# A minibinder against a Hyphomicrobiales GAF domain-containing protein

The surface this binder covers is a largely hydrophobic helical face, together with the neighboring strand and loop, on a GAF domain-containing protein from Hyphomicrobiales. The binder is a 75-residue helical protein that meets this surface with its third and fourth helices and the loop between them.

Target sequence: MNAADPVPTIDQKTSSLARELEAALEAAAPFESGCESALEAALAGMDGLFLFQLHPEPEDDRWIGAVLLGSEDDQTMSIVTITASSGTVSVETLEHSQEPLARIVPAYAAVLTHLRPAA

Starting binder sequence: SIERLERLIAKFEETGDYKATRRELREILKGNPELLEDAEIFFEYDDKIDLSEEEKRASLLAFMKMALEEMKAAQ

Folding the sequences together gives this model.
């Protein structure tokens, strides 16, 4: 049935770091110490760096942040969205994200990788 | 407009005047709707992104330099 749906790109089909991060975060819910702490803990267990988050707003059900996934040779910027009411986690590459934020993440990533101490 | 953006970048490096730079950048990009849209998104999220003032200033500078390179490539 579903095999006739749009052919996924390599980013959508692979057992990717994005899927690994989603699974790690969903397993860590509920996020008693906050979404940022949960994300940083998940990234510490894999090849990933936290870039930034949006300030939480009281009326917004979503936590949104940006990450850099992968090793130096194969890094991908992605948007992480956590829906507070359901605990649902979504990690999407900038190319596939529908968040307007995705269009400006590269400017921030360029700065943040230079301003913060290298590992 | 490339020249004008180059001058704005230099001015921002000296002054750090975020508000004046935002206003001028909008004017410069009026002829480039794709870059203007990106700039408006950047401005919308500026006070929503949880970063230090130093990081935000550096990010605006990086955005303008990327826009400048894109304008140069389009010639």
């Amino acid at each position: 049935m579903n095999a006739a749906d749009p052919v996924p790109t390599i980013d959508q089909k692979t057992s990717s770091l994005a899927r690994e991060l989603e699974a790690a975060l969903e397993a860590a819910a509920p996020f008693e110490s906050g979404c940022e702490s949960a994300l940083e803990a998940a990234l510490a267990g894999m090849d990933g760096l936290f870039l930034f988050q949006l300030h939480p707003e009281p009326e917004d059900d979503r936590w949104i942040g940006a990450v850099l996934l992968g090793s130096e040779d194969d890094q991908t910027m992605s948007i992480v969205t956590i829906t507070a009411s359901s605990g649902t986690v979504s990690v999407e590459t900038l190319e596939h994200s529908q968040e307007p934020l995705a269009r400006i993440v590269p400017a921030y990533a360029a700065v943040l990788t230079h301003l913060r101490p290298a590992a | 407009s490339i020249e004008r953006l180059e001058r704005l970048i230099a001015k921002f490096e000296e002054t750090g005047d975020y508000k004046a730079t935002r206003r001028e950048l909008r004017e410069i990009l009026k002829g480039n709707p794709e870059l203007l849209e990106d700039a408006e998104i950047f401005f919308e999220y500026d006070d929503k992104i949880d970063l230090s003032e130093e990081e935000k200033r550096a990010s605006l500078l990086a955005f303008m330099k990327m826009a400048l390179e894109e304008m140069k490539a389009a010639q």

The target's helical face runs from P100 to L115 and includes I104, A107, Y108 and V111, with the charged R103 and R116 near either end. Beside it, target residues F52 and Q53 lie on the strand, and L54 and H55 on the loop.

All structures here are models, and every effect on binding is a computed estimate that no experiment has tested. Each round applies substitutions to the baseline, meaning the best design so far, and is compared with it.

## Round 1: S59A

Binder S59, on helix 4, packs against target Y108. Replacing it with alanine is predicted to strengthen binding, and S59A enters the baseline.

A59 keeps the contact with Y108, while binder I49 loses its contact with target L54. The likely benefit is that a small nonpolar side chain suits this aromatic neighbor better than a hydroxyl, which is costly to bury without a hydrogen-bond partner.

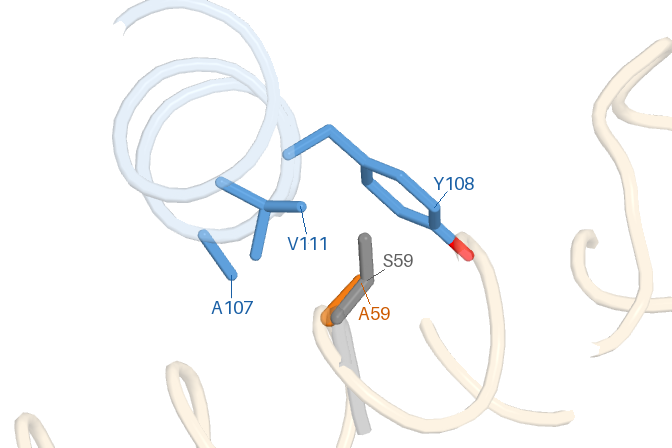
S59A near target A107, Y108 and V111, with the old side chain in gray, the new one in orange and target residues in blue. The close-ups each come from a single predicted structure, whose polar contacts are dashed; the text counts only contacts that most of the models share.

## Round 2: A59V

Valine adds two methyl groups to binder A59, which rests on target Y108. Predicted affinity decreases, so alanine stays.

V59 reaches target A107 and V111 as well as Y108, and binder I49 regains target L54. However, binder D50 loses its backbone hydrogen bond and packing with target Q53, and binder L51 leaves target F52. The branched side chain may be too large for the space, shifting the binder enough to loosen its loop from the strand.

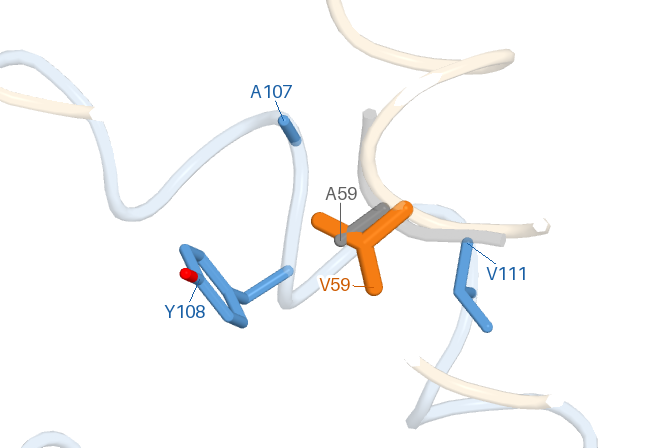
A59V with target A107, Y108 and V111.

## Round 3: Y45M

On helix 3, binder Y45 lies among target L54, P100, L101 and I104. With methionine here, the design is expected to be a much weaker binder, and tyrosine is retained.

M45 still touches L54, L101 and I104 but no longer reaches P100, and binder I49 picks up L54. A thin, flexible chain probably fills this broad hydrophobic site less completely than a rigid aromatic ring.

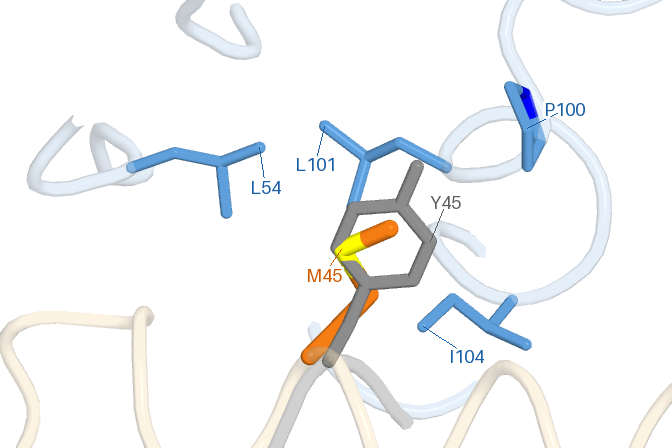
Y45M among target L54, P100, L101 and I104.

## Round 4: I41Y

Binder I41, one helical turn from Y45, packs against target P100, R103 and I104. Tyrosine in its place is predicted to weaken binding sharply, leaving the baseline unchanged.

Y41 contacts only P100. The long, flat ring apparently cannot settle where the compact isoleucine fits, so the packing against R103 and I104 is lost.

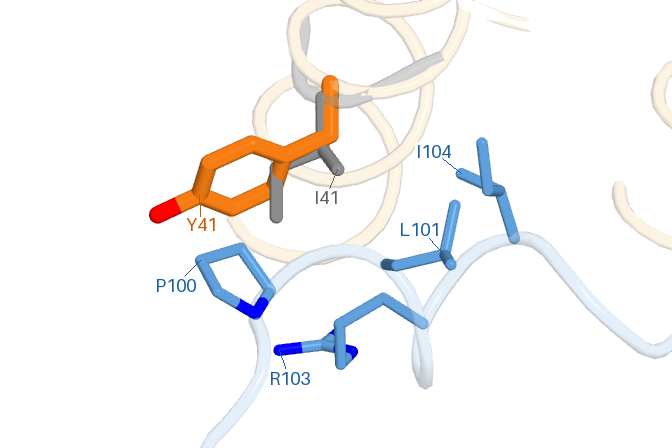
I41Y beside target P100, L101, R103 and I104.

## Round 5: I49L+A58T

Binder I49, in the loop, touches target F52 and Y108, while A58 on helix 4 touches target V111. Together, the substitutions bring a large decrease in predicted affinity, and neither is kept.

L49 retains both partners and adds target L54, and T58 still meets V111. As in round 2, binder D50 separates from target Q53, losing the backbone hydrogen bond, and binder L51 loses target F52. Either the different branching at 49 or the extra bulk at 58 could displace the loop, and this round cannot distinguish them.

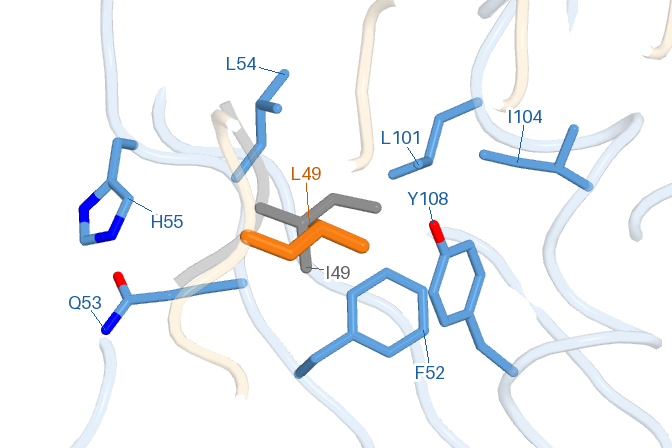
I49L with surrounding target residues, including F52, Q53, L54 and Y108.

## Round 6: D38E+L51W

Binder D38, on helix 3, forms a salt bridge with target R103. In the loop, binder L51 sits against target F52, Y108 and L112. The double substitution is expected to give a far weaker binder and is not carried forward.

The model no longer places the binder on the target with confidence, so the new contacts cannot be described. Crowding by tryptophan is a plausible cause, since glutamate preserves the charge at 38, but neither substitution is tested alone.

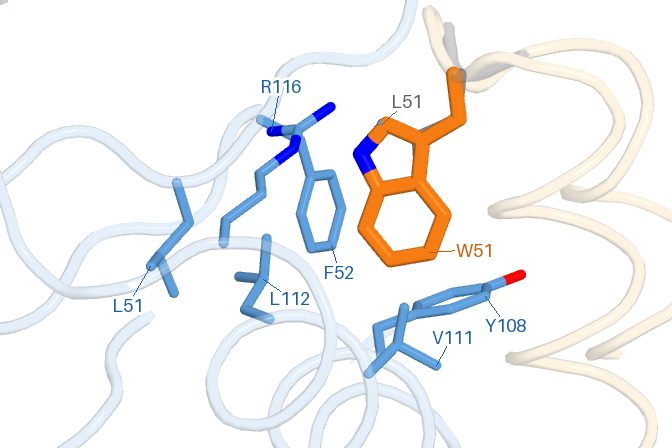
L51W in the binder, near target F52, Y108, V111 and L112.

## Round 7: K48R

At the end of helix 3, binder K48 makes a backbone-to-backbone hydrogen bond with target H55. Arginine is predicted to weaken binding, so the baseline keeps lysine.

R48 preserves that bond and adds another to the H55 backbone, a salt bridge to target E57, and packing against target L54 and E57. Elsewhere, binder E37 loses its salt bridge and packing with target R103, and binder D50 stops packing on target Q53. These losses may outweigh the gains, particularly as exposed polar contacts compete with water, though the contacts alone do not settle the cause.

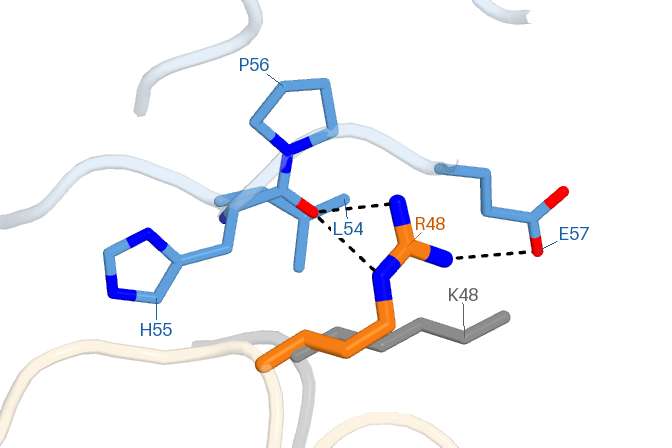
K48R alongside target L54, H55, P56 and E57.

## Round 8: E34D

Binder E34, on helix 3, has a backbone hydrogen bond to target R103. Shortening it to aspartate leaves predicted affinity essentially unchanged, and the baseline stands.

D34 only grazes R103. The original bond therefore seems to contribute little at this edge of the interface.

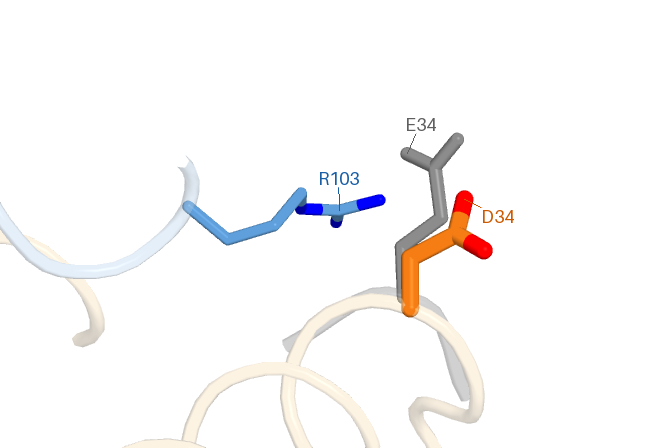
E34D near target R103.

## Round 9: M66E

Binder M66, on helix 4, covers target P106 and A107. Predicted affinity decreases with glutamate, and methionine remains.

E66 makes no consistent contact with the target. Proline and alanine offer a carboxylate no side-chain partner, so the likely cost is the lost hydrophobic cover.

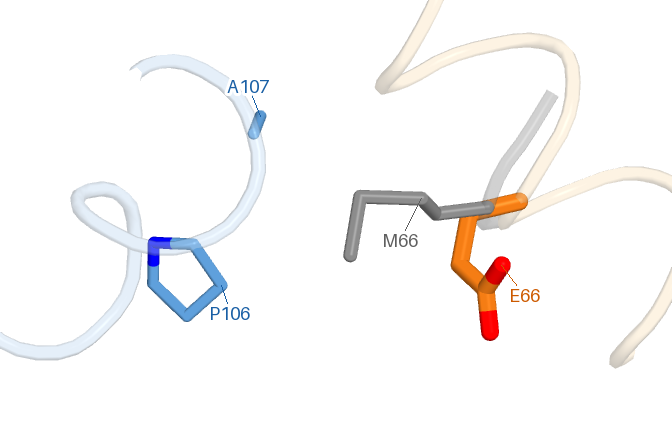
M66E beside target P106 and A107.

## Round 10: F42M+S52P

Binder F42, on helix 3, packs against target I104 and Y108, whereas binder S52, in the loop, has no persistent target contact. This pair is expected to make a stronger binder. Both substitutions join S59A in the baseline.

M42 touches the same target residues as phenylalanine, and P52 remains off the interface, so the contacts do not explain the gain. Methionine might adapt better to the space, or proline might stiffen the loop in a useful shape. Neither can be credited separately.

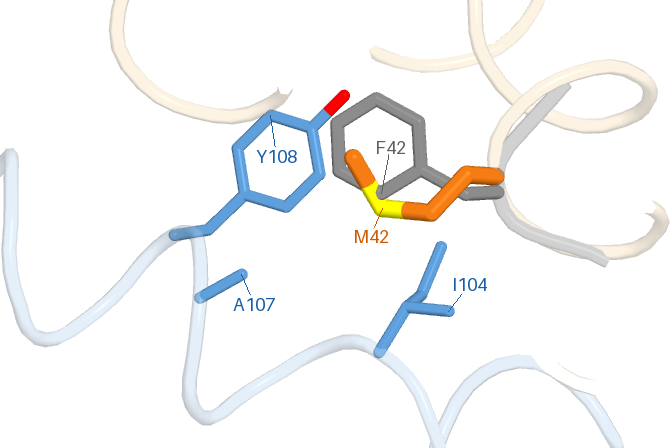
F42M with target I104, A107 and Y108.

## Round 11: A62L

On helix 4, binder A62 only brushes target A107 and V111. Enlarging it to leucine is predicted to weaken binding, and the substitution is dropped.

L62 packs against target A110 and V111, but binder M66 loses target P106. The added bulk may hold helix 4 away from the target, spoiling the fit one turn farther along.

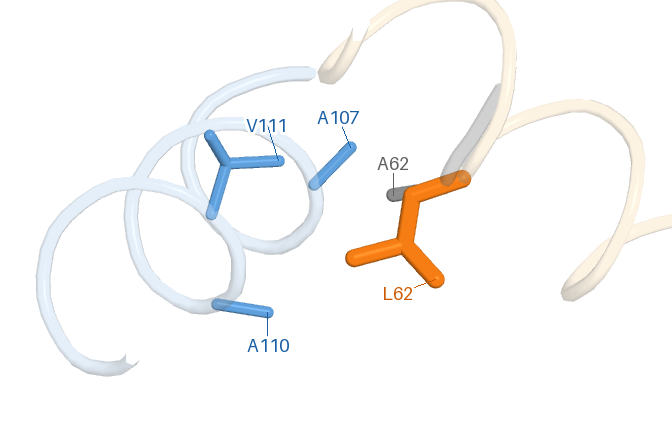
A62L facing target A107, A110 and V111.

## Round 12: Y18K+E70A

Neither binder Y18, on helix 2, nor E70, on helix 4, makes lasting contact with the target. Changing both has no appreciable effect on predicted binding, and neither is adopted.

K18 and A70 also stay clear of the target, which probably explains the indifference. A hydrogen bond appears between binder D50 and target Q53 without an evident benefit.

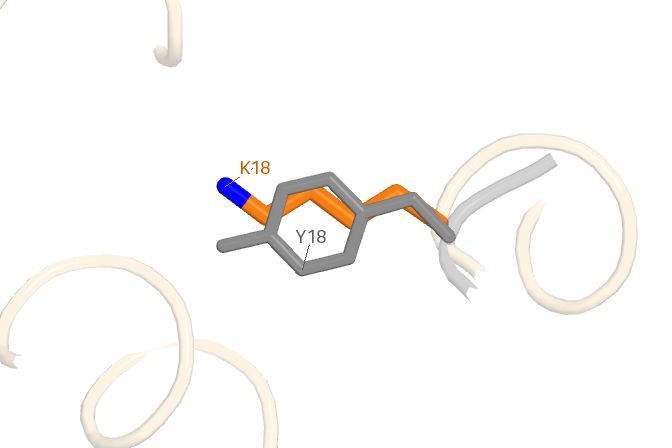
Y18K, with no target residue close enough to be drawn.

## Round 13: M66A

Alanine removes most of the binder's M66 side chain, which lies over target P106 and A107. The result is expected to be a weaker binder, so M66 is kept.

A66 has no stable target contact, and binder D38 loses its packing against target R103. Since both glutamate and alanine give up the P106 and A107 patch, the position seems to need reach as well as nonpolar character.

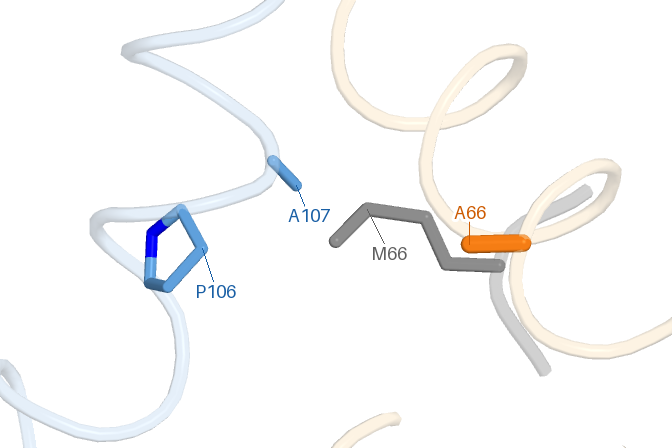
M66A near target P106 and A107.

## Round 14: E70A

This round changes only binder E70, which has no regular partner on the target. Predicted affinity holds about level, and the baseline is unchanged.

A70 likewise makes no sustained contact. Together with round 12, this suggests that neither E70A nor Y18K matters much to the interface.

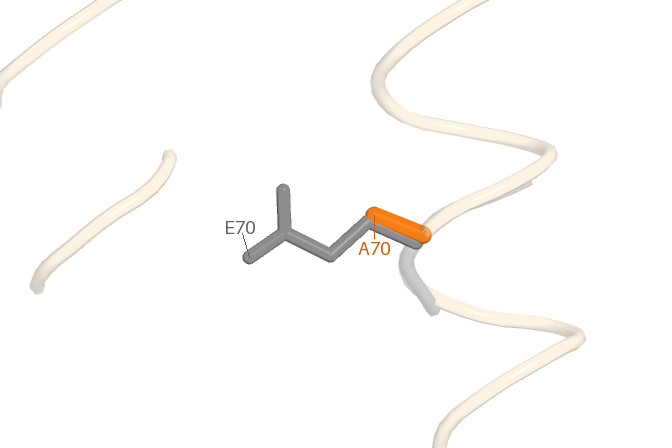
E70A, with no target residue near enough to appear.

## Round 15: A59T

Threonine gives binder A59, still packed on target Y108, an extra methyl and a hydroxyl. It is predicted to weaken binding substantially, and alanine stays.

T59 touches target A107 and Y108, and binder I49 gains target L54. Meanwhile, packing is lost between binder M42 and target Y108, binder M66 and target P106, and binder D38 and target R103. A tight, nonpolar space would explain all the variants at 59: serine is small but polar, valine is too bulky, and threonine has both drawbacks.

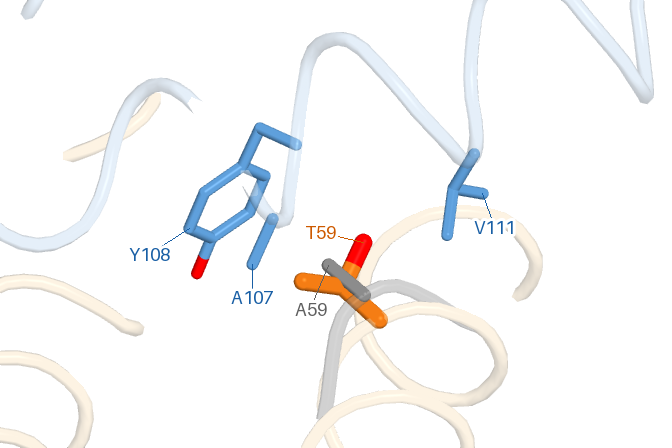
A59T with target A107, Y108 and V111.

## Round 16: D38K+E55T

Binder D38 packs against target R103 and forms a salt bridge with it, while binder E55, on helix 4, touches target L115. With both replaced, predicted affinity is about the same, and the baseline is retained.

K38 still packs on R103, though it brings a like charge close. T55 makes only marginal contact with target V111 and L112, and binder D50 gains a hydrogen bond to target Q53. Either both original side chains contribute little, or the changes offset each other.

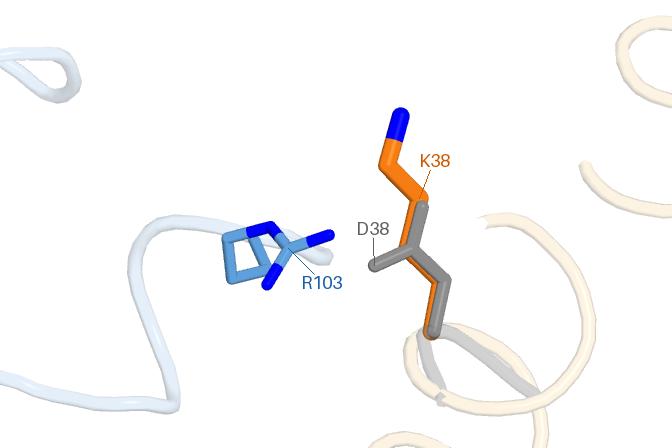
D38K next to target R103.

## Round 17: D38K

Here the charge reversal is made alone at binder D38, the salt-bridge and packing partner of target R103. It is predicted neither to strengthen nor to weaken binding noticeably, so aspartate remains.

K38 keeps the packing without the salt bridge, and the hydrogen bond from binder D50 to target Q53 appears again. The salt bridge seems dispensable, perhaps because it is exposed to water. By comparison with round 16, E55T also appears to have little effect.

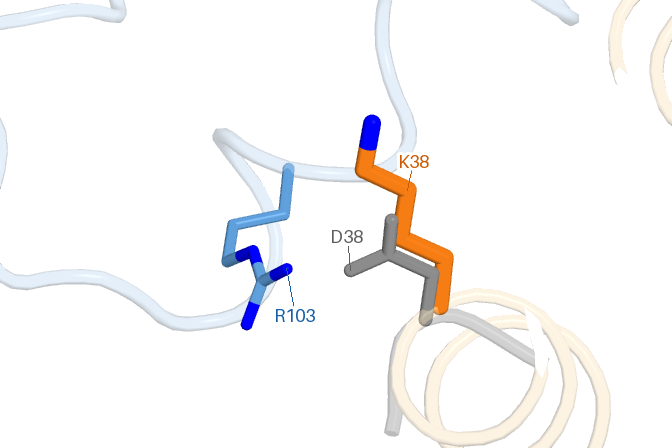
D38K with target R103.

## The final design

The best design is the baseline from round 10, carrying F42M+S52P+S59A. It is expected to be a much stronger binder than the starting design, and its interface is modeled with confidence.

Final binder sequence: SIERLERLIAKFEETGDYKATRRELREILKGNPELLEDAEIMFEYDDKIDLPEEEKRAALLAFMKMALEEMKAAQ

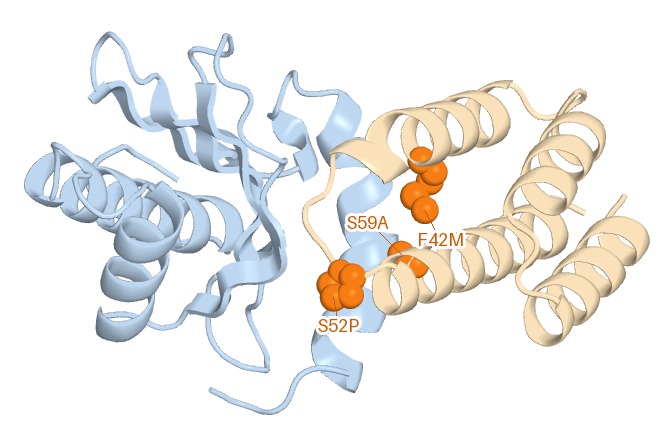
The final complex, with the target in pale blue, the binder in pale orange and the side chains that differ from the start as orange spheres.

## What this target wants from a binder

The predictions favor closely fitted hydrophobic packing. On binder helix 3, that means a compact branched side chain at 41 against target P100, R103 and I104, and a broad aromatic one at 45 against target L54, P100, L101 and I104. Methionine at binder 42 serves against target I104 and Y108, with its advantage seen only alongside proline at binder 52.

In the binder loop, the favored arrangement keeps I49 and L51 against target F52 and Y108, with backbone hydrogen bonds from binder K48 to target H55 and from binder D50 to target Q53. Helix 4 fares best with alanine at 59 and 62, probably because it must lie close to the target, and with a long nonpolar side chain at 66 to cover target P106 and A107. Alanine at binder 58 is the cautious choice, since its replacement is tested only in a pair.

The models argue against bulk at binder 41, 59 and 62, a hydroxyl at 59, a slimmer side chain at 45, a short or charged one at 66, and arginine at 48. They tolerate the substitutions tried at 18, 34, 55 and 70, and even charge reversal at 38. Added contacts often accompany lower predicted affinity when others are lost, so the predictions favor substitutions that preserve the fit of both helices and the loop together.